Swapping Side Chains on a Minibinder for a Cobalamin-Binding Protein

A surface that mixes aromatic rings with acidic and basic side chains poses a chemical problem: a binder must cover the oily parts without stranding charges away from water. The target here, a cobalamin-binding protein from Actinomycetes, offers such a site, built largely from loops. Every structure and effect below comes from computer prediction rather than measurement.

Target sequence: MCGAGRDRRNVPALPRRCPNTAPGPYASPKLAQVTAVIRDDLGAEVPLSAPARRVVSLVPSLTEAVAHTCPETLVAATRWCTHPAELAVERLRGTKNPDVRRIVALAPDLVLCNQEENRRLDVDRLRAAGVPVWVTRIETLAEAVASLARLFTTAFGHEVPAWLAEAENAWAAPPPRPPIPAVIPVWRNPWMVVGRDTFTGDLAARLGLHLVHAERPERYPTLTDADLTRGVDLAVLPDEPYVFTADDGPDAFPGIPVALVEGRALTWYGPSLTTARSHLTARIEAAIG

Starting binder, a helical miniprotein of 63 residues: MSEELQKKFGIILSKVSDNIGFEKLMELIKSFMNGDKDYFEKLELSEELKKEEEEFKELAKEL

Predicted starting complex, target first:
Amino acid sequence: MCGAGRDRRNVPALPRRCPNTAPGPYASPKLAQVTAVIRDDLGAEVPLSAPARRVVSLVPSLTEAVAHTCPETLVAATRWCTHPAELAVERLRGTKNPDVRRIVALAPDLVLCNQEENRRLDVDRLRAAGVPVWVTRIETLAEAVASLARLFTTAFGHEVPAWLAEAENAWAAPPPRPPIPAVIPVWRNPWMVVGRDTFTGDLAARLGLHLVHAERPERYPTLTDADLTRGVDLAVLPDEPYVFTADDGPDAFPGIPVALVEGRALTWYGPSLTTARSHLTARIEAAIG
Amino acid sequence: MSEELQKKFGIILSKVSDNIGFEKLMELIKSFMNGDKDYFEKLELSEELKKEEEEFKELAKEL
């Protein structure tokens, strides 16, 4: 409550169950100089002296999260930040070096990245220019909820958004059946699919899917046509990043049910999570009959 | 986009996927689908992949 009333009230020391006695010998001002250090998901210091008010977001999910929670703080986003559709901020090209110079010129007090976009050089350049950078590390739904709650409460000084609790609740139910062997492609020619240690893989597990290729060492394995379908009982075809459609993709899965889904529902960890489970469940159930 | 360009891009994509995350993978794919060619300038490519990138750029010049 900064300056809101006519009474400029210092936040007085809250009595910590102490009787009305003066603090003991340990209350010297010298001992009270310790300040908490804000750290991102990778443990790096984020030097914020006040809640963030000029934010550049380089991550579509984080842009959607901030736009739903504190839209007035956003000053720029990348051209790939397509949601919310009405978002009217400066658009960065998503290119490495020119974006860094433009970001510095915008004088943000915080830049949002994720570990998957964390090219060491870009983050290092922003930090060397004195720009606070928060890097998220999100590979599961639980991590998304914890990371975003911490981001908003520490960097933005905002209570945990209601949509975040709603998203957590929407995904609370256990999987409805034993796992179905499945594959989720992200490219064809050559085939590339969702593999281990991915956010999409975590959502798939919560939907009752076993990604047959998550046992491979790669996060996005490249497959032959024969390997693509071996042991697969369901193909889930998203419309991004490759735009699979009824006419492009299902032809590779003869005799295997195909669920065509919104790719955002499988990949974004912002407000879209509140409706993603119901959408994905409906499309999967329709495919398997 | 020609089938030949799609295959060459897919080779590059599959080789970089070990070193990038899904959101960067998505950006590369969307850039290719939109006809953008400057995205690869921003990747830290191994010497092996620089050769593949140069071959892709030469193929794209046919247009």

Each variant is made from and compared with the reference, the best design so far, which is initially the starting binder. All swaps are in the binder.

Problem: What does L13E, in helix 1, do to computed binding?

Solution: It goes down sharply. In the reference, Leu13 rests against the target's Trp187 and Met192, whereas the variant cannot be placed reliably. Burying a carboxylate against these nonpolar groups would probably cost it water and supply no compensating charge.

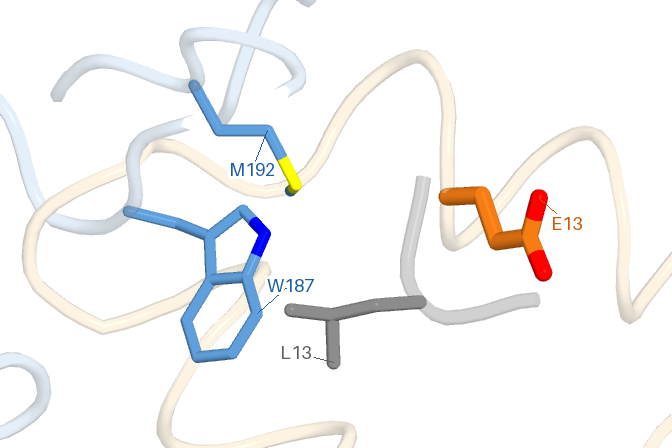
L13E is laid onto the reference pose near Trp187 and Met192, with the old side chain gray, the new one orange and target residues blue. The close-ups each come from a single predicted structure, whose polar contacts are dashed; the text counts only contacts that most of the models share.

Problem: How does a variant with E27A in helix 2 and D36F in a loop fare?

Solution: The pair is predicted to be severely damaging. Glu27 lies against the target's Trp80, and Asp36 forms a salt bridge with its Arg79. Alanine has less reach and phenylalanine has no charge, so either swap could explain why the variant's position becomes uncertain.

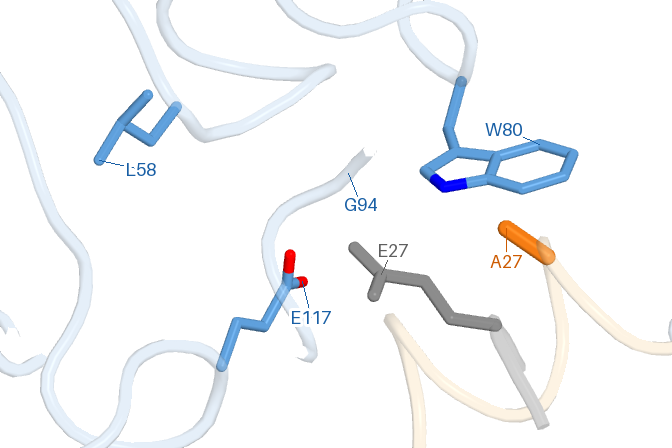
E27A is shown with the target's Leu58, Trp80, Gly94 and Glu117.

Problem: What follows from S14A in helix 1 together with L25E in helix 2?

Solution: The predicted effect is strongly negative, with no dependable binding arrangement. Ser14 only grazes the target's Met192 and Thr222, while Leu25 leans on its Tyr220. Charging that nonpolar contact is the likelier cause, though the swaps are not separated here.

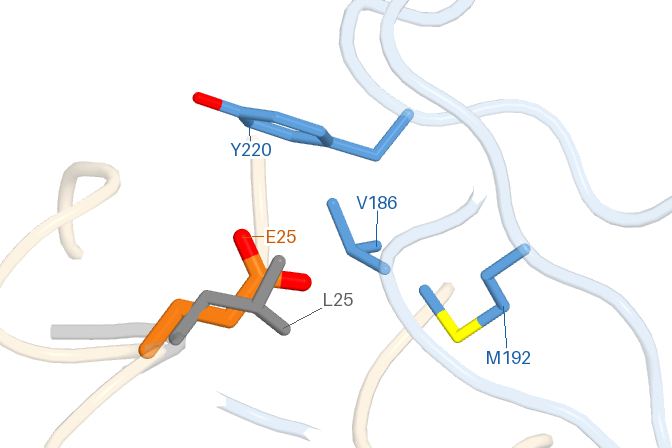
L25E is shown with the target's Val186, Met192 and Tyr220.

Problem: What happens with G10L in helix 1 and the loop swap L43E?

Solution: Computed binding falls steeply, and the model no longer settles on a placement. Gly10 sits at the edge of the target's Trp187 and Pro190, and Leu43 brushes its Lys96. Such light contacts explain little, although leucine may be too large for the space glycine occupies.

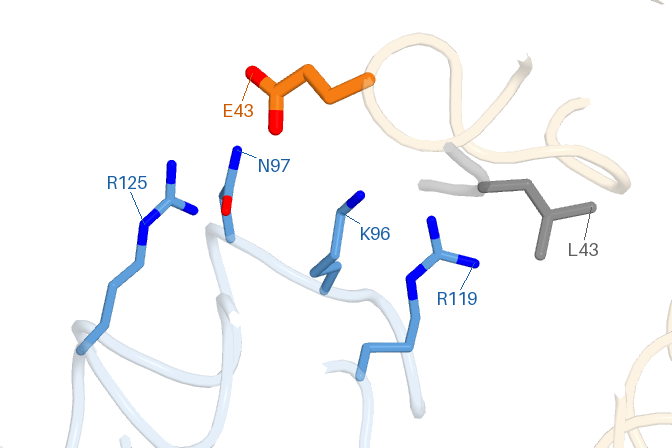
L43E is laid onto the reference pose near the target's Lys96, Asn97, Arg119 and Arg125.

Problem: How do F9Y in helix 1 and L25P in helix 2 affect the complex?

Solution: They are predicted to destabilize it greatly. Phe9 meets the target's Trp187 and Leu25 its Tyr220, but the variant's contacts cannot be trusted. Tyrosine adds only a hydroxyl, whereas proline lacks the backbone NH that a helix needs. Proline is thus the stronger suspect, without proof.

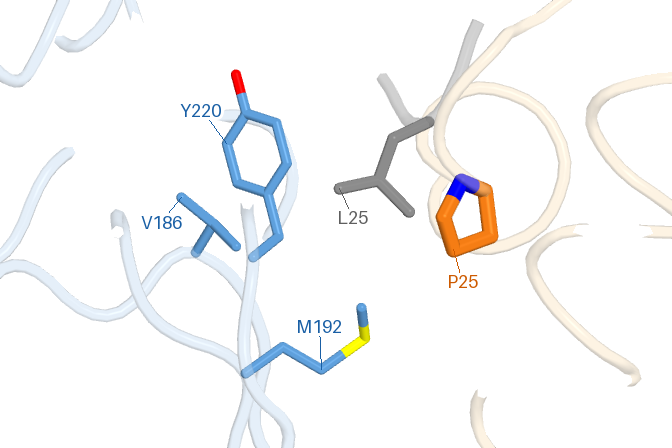
L25P is shown with the target's Val186, Met192 and Tyr220.

Problem: What is the effect of L13N in helix 1?

Solution: Computed binding drops a long way. Leucine's fit against the target's Trp187 and Met192 gives way to an uncertain arrangement. Asparagine is neutral and close to leucine in size, which suggests that polarity is unwelcome here even without a charge.

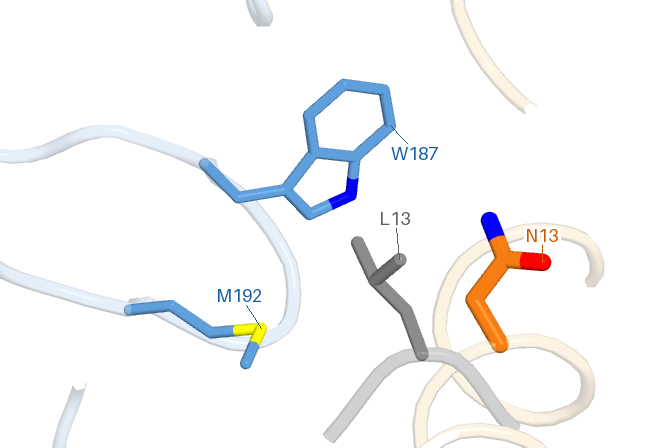
L13N is shown with the target's Trp187 and Met192.

Problem: What comes of combining L13G in helix 1 with I29V in helix 2?

Solution: The combination is predicted to be very damaging. Leu13 and Ile29 both touch the target's Trp187, with Leu13 also reaching Met192 and Ile29 reaching Pro241. The variant has no clear placement. Both swaps remove nonpolar bulk, and glycine may also loosen the helix.

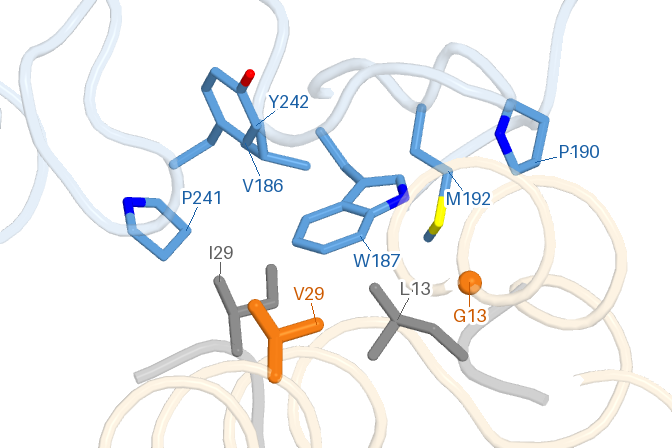
I29V and L13G are laid onto the reference pose near the target's Trp187, Met192 and Pro241.

Problem: Which way does computed binding move with E23S in helix 2 and D36N in a loop?

Solution: It goes down. Glu23 contacts the target's Val59 and Asn114, and Asp36 pairs with its Arg79, while the variant's position is in doubt. Serine is shorter than glutamate, and asparagine keeps aspartate's shape but cannot form a salt bridge. Either change may contribute.

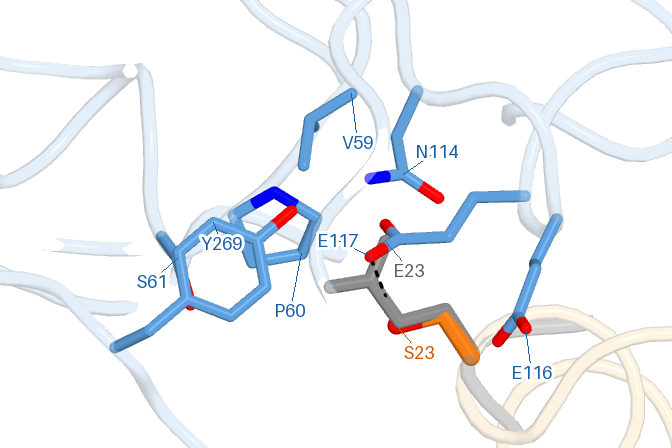
E23S is shown with the target's Val59, Pro60, Asn114 and Glu117.

Problem: What do E23K in helix 2 and the loop swap L43I bring?

Solution: A large negative effect is predicted, leaving no credible docking. Lysine reverses the charge beside the target's Val59 and Asn114, while isoleucine reshapes a residue that scarcely reaches its Lys96. The reversal is the bigger chemical change, but these contacts do not establish the cause.

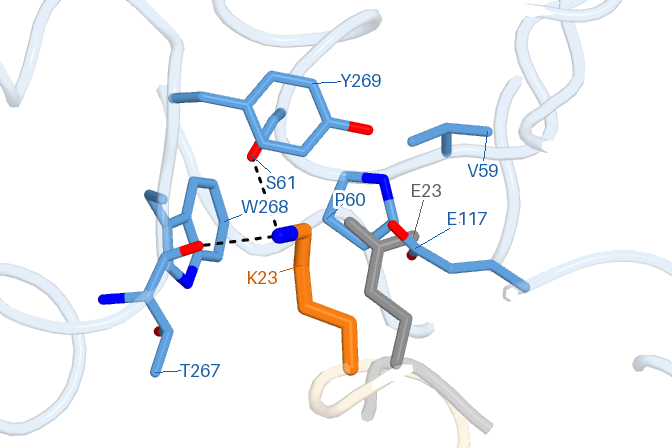
E23K is shown with the target's Val59, Pro60, Glu117 and Thr267.

Problem: How does the complex respond to M26L and N34R, both in helix 2?

Solution: The swaps are predicted to destabilize it, and the variant's placement is unreliable. Met26 fits against the target's Glu240 and Pro241, and Asn34 skims its Trp80. Branched leucine may fit less well than flexible methionine, or the long, charged arginine may interfere.

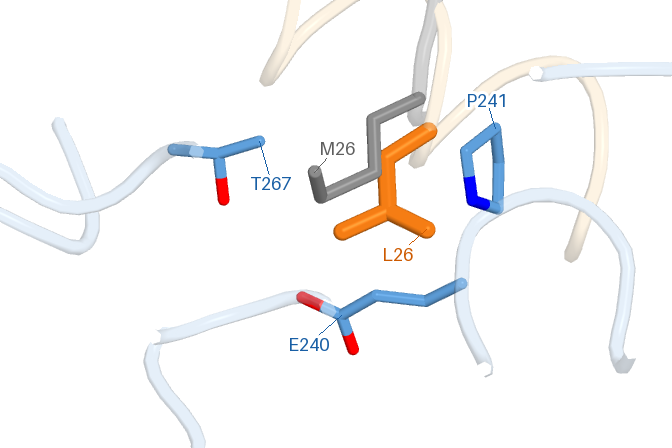
M26L is shown with the target's Glu240, Pro241 and Thr267.

Problem: What does L13M do in helix 1?

Solution: It is predicted to be tolerated, with essentially no change, and the reference stays. Met13 keeps leucine's contact with the target's Met192, though not the one with Trp187. Set beside glutamate, asparagine and glycine, this suggests that the position needs a sizeable nonpolar side chain.

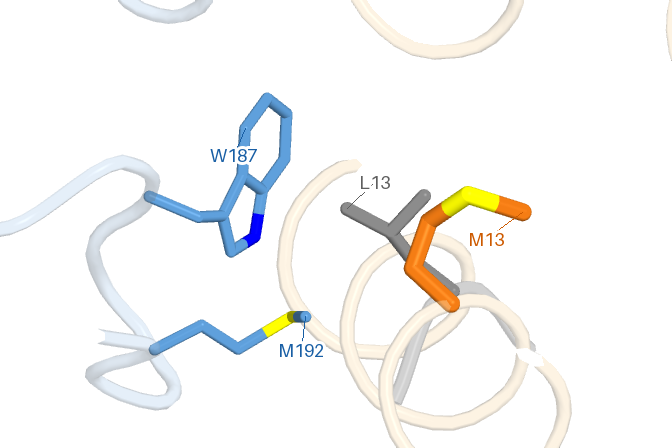
L13M is shown with the target's Trp187 and Met192.

Problem: What is the consequence of F9R in helix 1?

Solution: Computed binding goes far down. Phe9 lies against the target's Trp187, while the arginine variant finds no convincing position. Arginine can stack on tryptophan, but this spot apparently suits a nonpolar ring better than a flexible, charged chain.

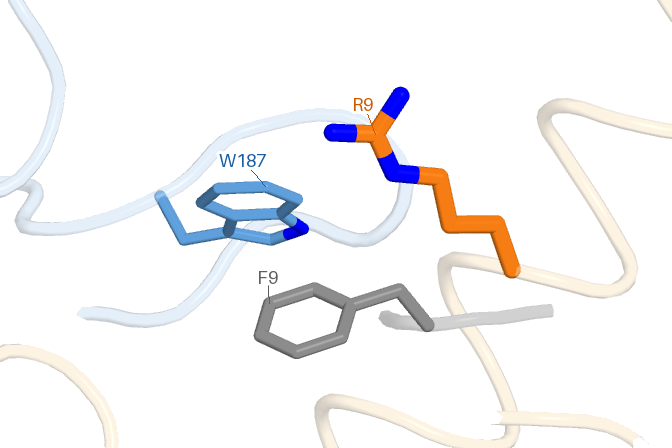
F9R is laid onto the reference pose near the target's Trp187.

Problem: What results from S14A in helix 1 with the loop swap D18N?

Solution: The predicted effect is strongly positive, and both swaps enter the new reference. Ala14, like serine, only grazes the target's Met192 and Thr222. Asp18 hardly reaches the target's Glu218, but Asn18 settles against it and hydrogen bonds to the backbone of Arg219. Removing a negative charge beside glutamate plausibly helps, though D18N is never tested alone.

Elsewhere, the binder's Tyr39 gains contact with the target's Trp80 as Ser31 loses it. The binder's Lys24 and Lys42 also come near like charges, the target's Lys96 and Arg93 respectively.

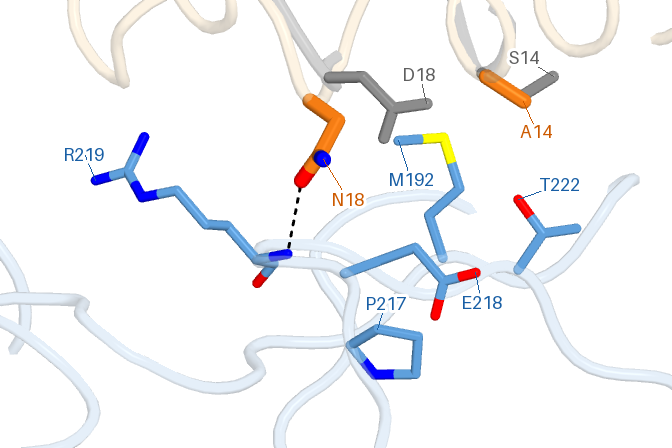
D18N and S14A are shown with the target's Met192, Glu218, Arg219 and Thr222.

Problem: How do Q6N and A14R, both in helix 1, compare with this reference?

Solution: Together they are predicted to be highly damaging. Gln6 lies along the target's Trp187 and hydrogen bonds to the backbone of Arg188. The shorter Asn6 loses that bond and just brushes Trp187 and Asn189. Arg14 does reach the target's Thr222, and the binder's Met33 gains its Tyr242. Lost reach at position 6 may outweigh these additions, or arginine itself may be unfavorable.

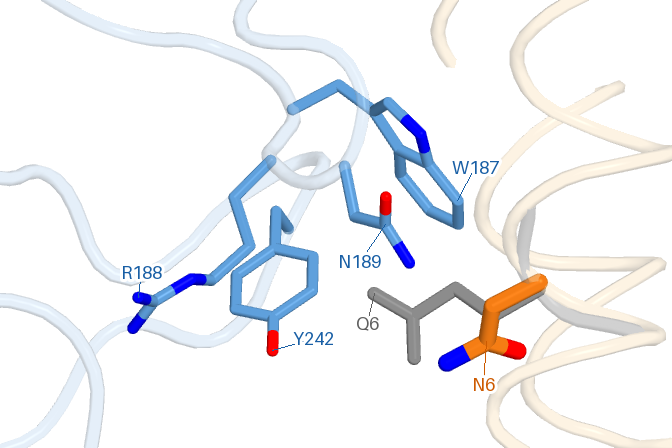
Q6N is shown with the target's Trp187, Arg188, Asn189 and Tyr242.

Problem: What does S17I in helix 1 do to the complex?

Solution: It is predicted to stabilize the complex, and the variant becomes the reference. Ser17 makes only glancing contact with the target's Met192 and Tyr220, whereas Ile17 nestles against both, probably covering more nonpolar surface. The binder's Ala14 now meets Met192, and its Asn18 gains contact with Tyr220 and a hydrogen bond to that residue's backbone.

There are losses too. The binder's Phe22 leaves Tyr220, and its Glu3 and Gln6 give up hydrogen bonds to the target's Asn189 and Arg188 respectively.

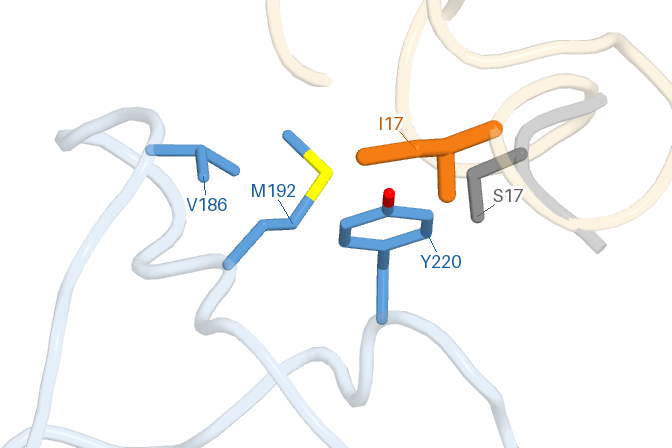
S17I is shown with the target's Val186, Met192 and Tyr220.

Problem: What follows from L25D in helix 2 and the loop swap E44Y?

Solution: Computed binding declines sharply, and the variant's position is unresolved. Glu44 touches the target's Lys96 and forms a salt bridge with its Arg125, which tyrosine cannot do. Leu25 has no consistent target contact in this reference, so aspartate might instead disturb the binder's own fold.

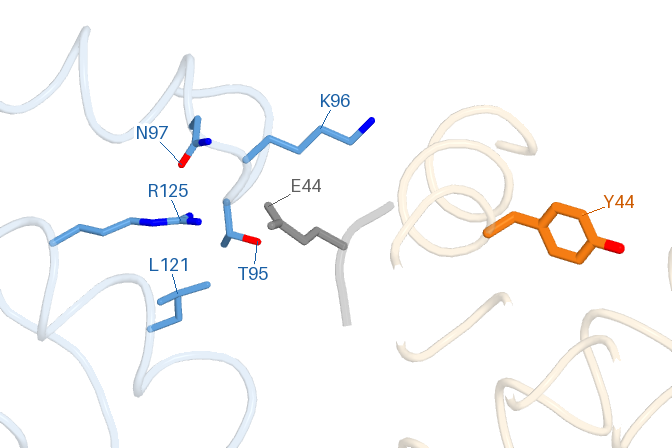
E44Y is laid onto the reference pose near the target's Lys96, Asn97, Leu121 and Arg125.

The best design overall carries S14A, S17I and D18N. Its interface is modelled with confidence, and its computed binding is far above that of the starting binder.

Final sequence: MSEELQKKFGIILAKVINNIGFEKLMELIKSFMNGDKDYFEKLELSEELKKEEEEFKELAKEL

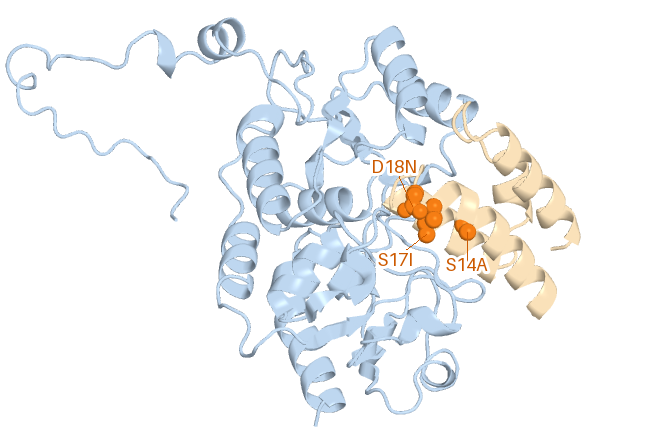
The whole final complex is shown with the target pale blue, the binder pale orange and the side chains that differ from the start as orange spheres.

The predictions favor nonpolar cover for the target's Trp187, Met192 and Tyr220. The binder's Phe9, Leu13, Ile29, Phe32 and Met33 gather around Trp187, while Ile17 spans Met192 and Tyr220. Single swaps give the clearest guidance: leucine or methionine rather than a polar residue at 13, phenylalanine over arginine at 9, and isoleucine over serine at 17.

Around that core, the favored binder has a small Ala14, a neutral Asn18 bonding to the target's backbone, and a long Gln6 that now hydrogen bonds to the target's Tyr242. Its Glu27, Lys30 and Tyr39 meet the target's Trp80, its Met26 meets Pro241, and its Glu23 meets Val59. Salt bridges join the binder's Lys30, Asp36 and Glu44 to the target's Glu240, Arg79 and Arg125 respectively.

With less certainty, because these swaps come in pairs, the predictions argue against removing the acids at 23, 27, 36 and 44, enlarging Gly10, shortening Gln6, or placing an acid or proline at 25.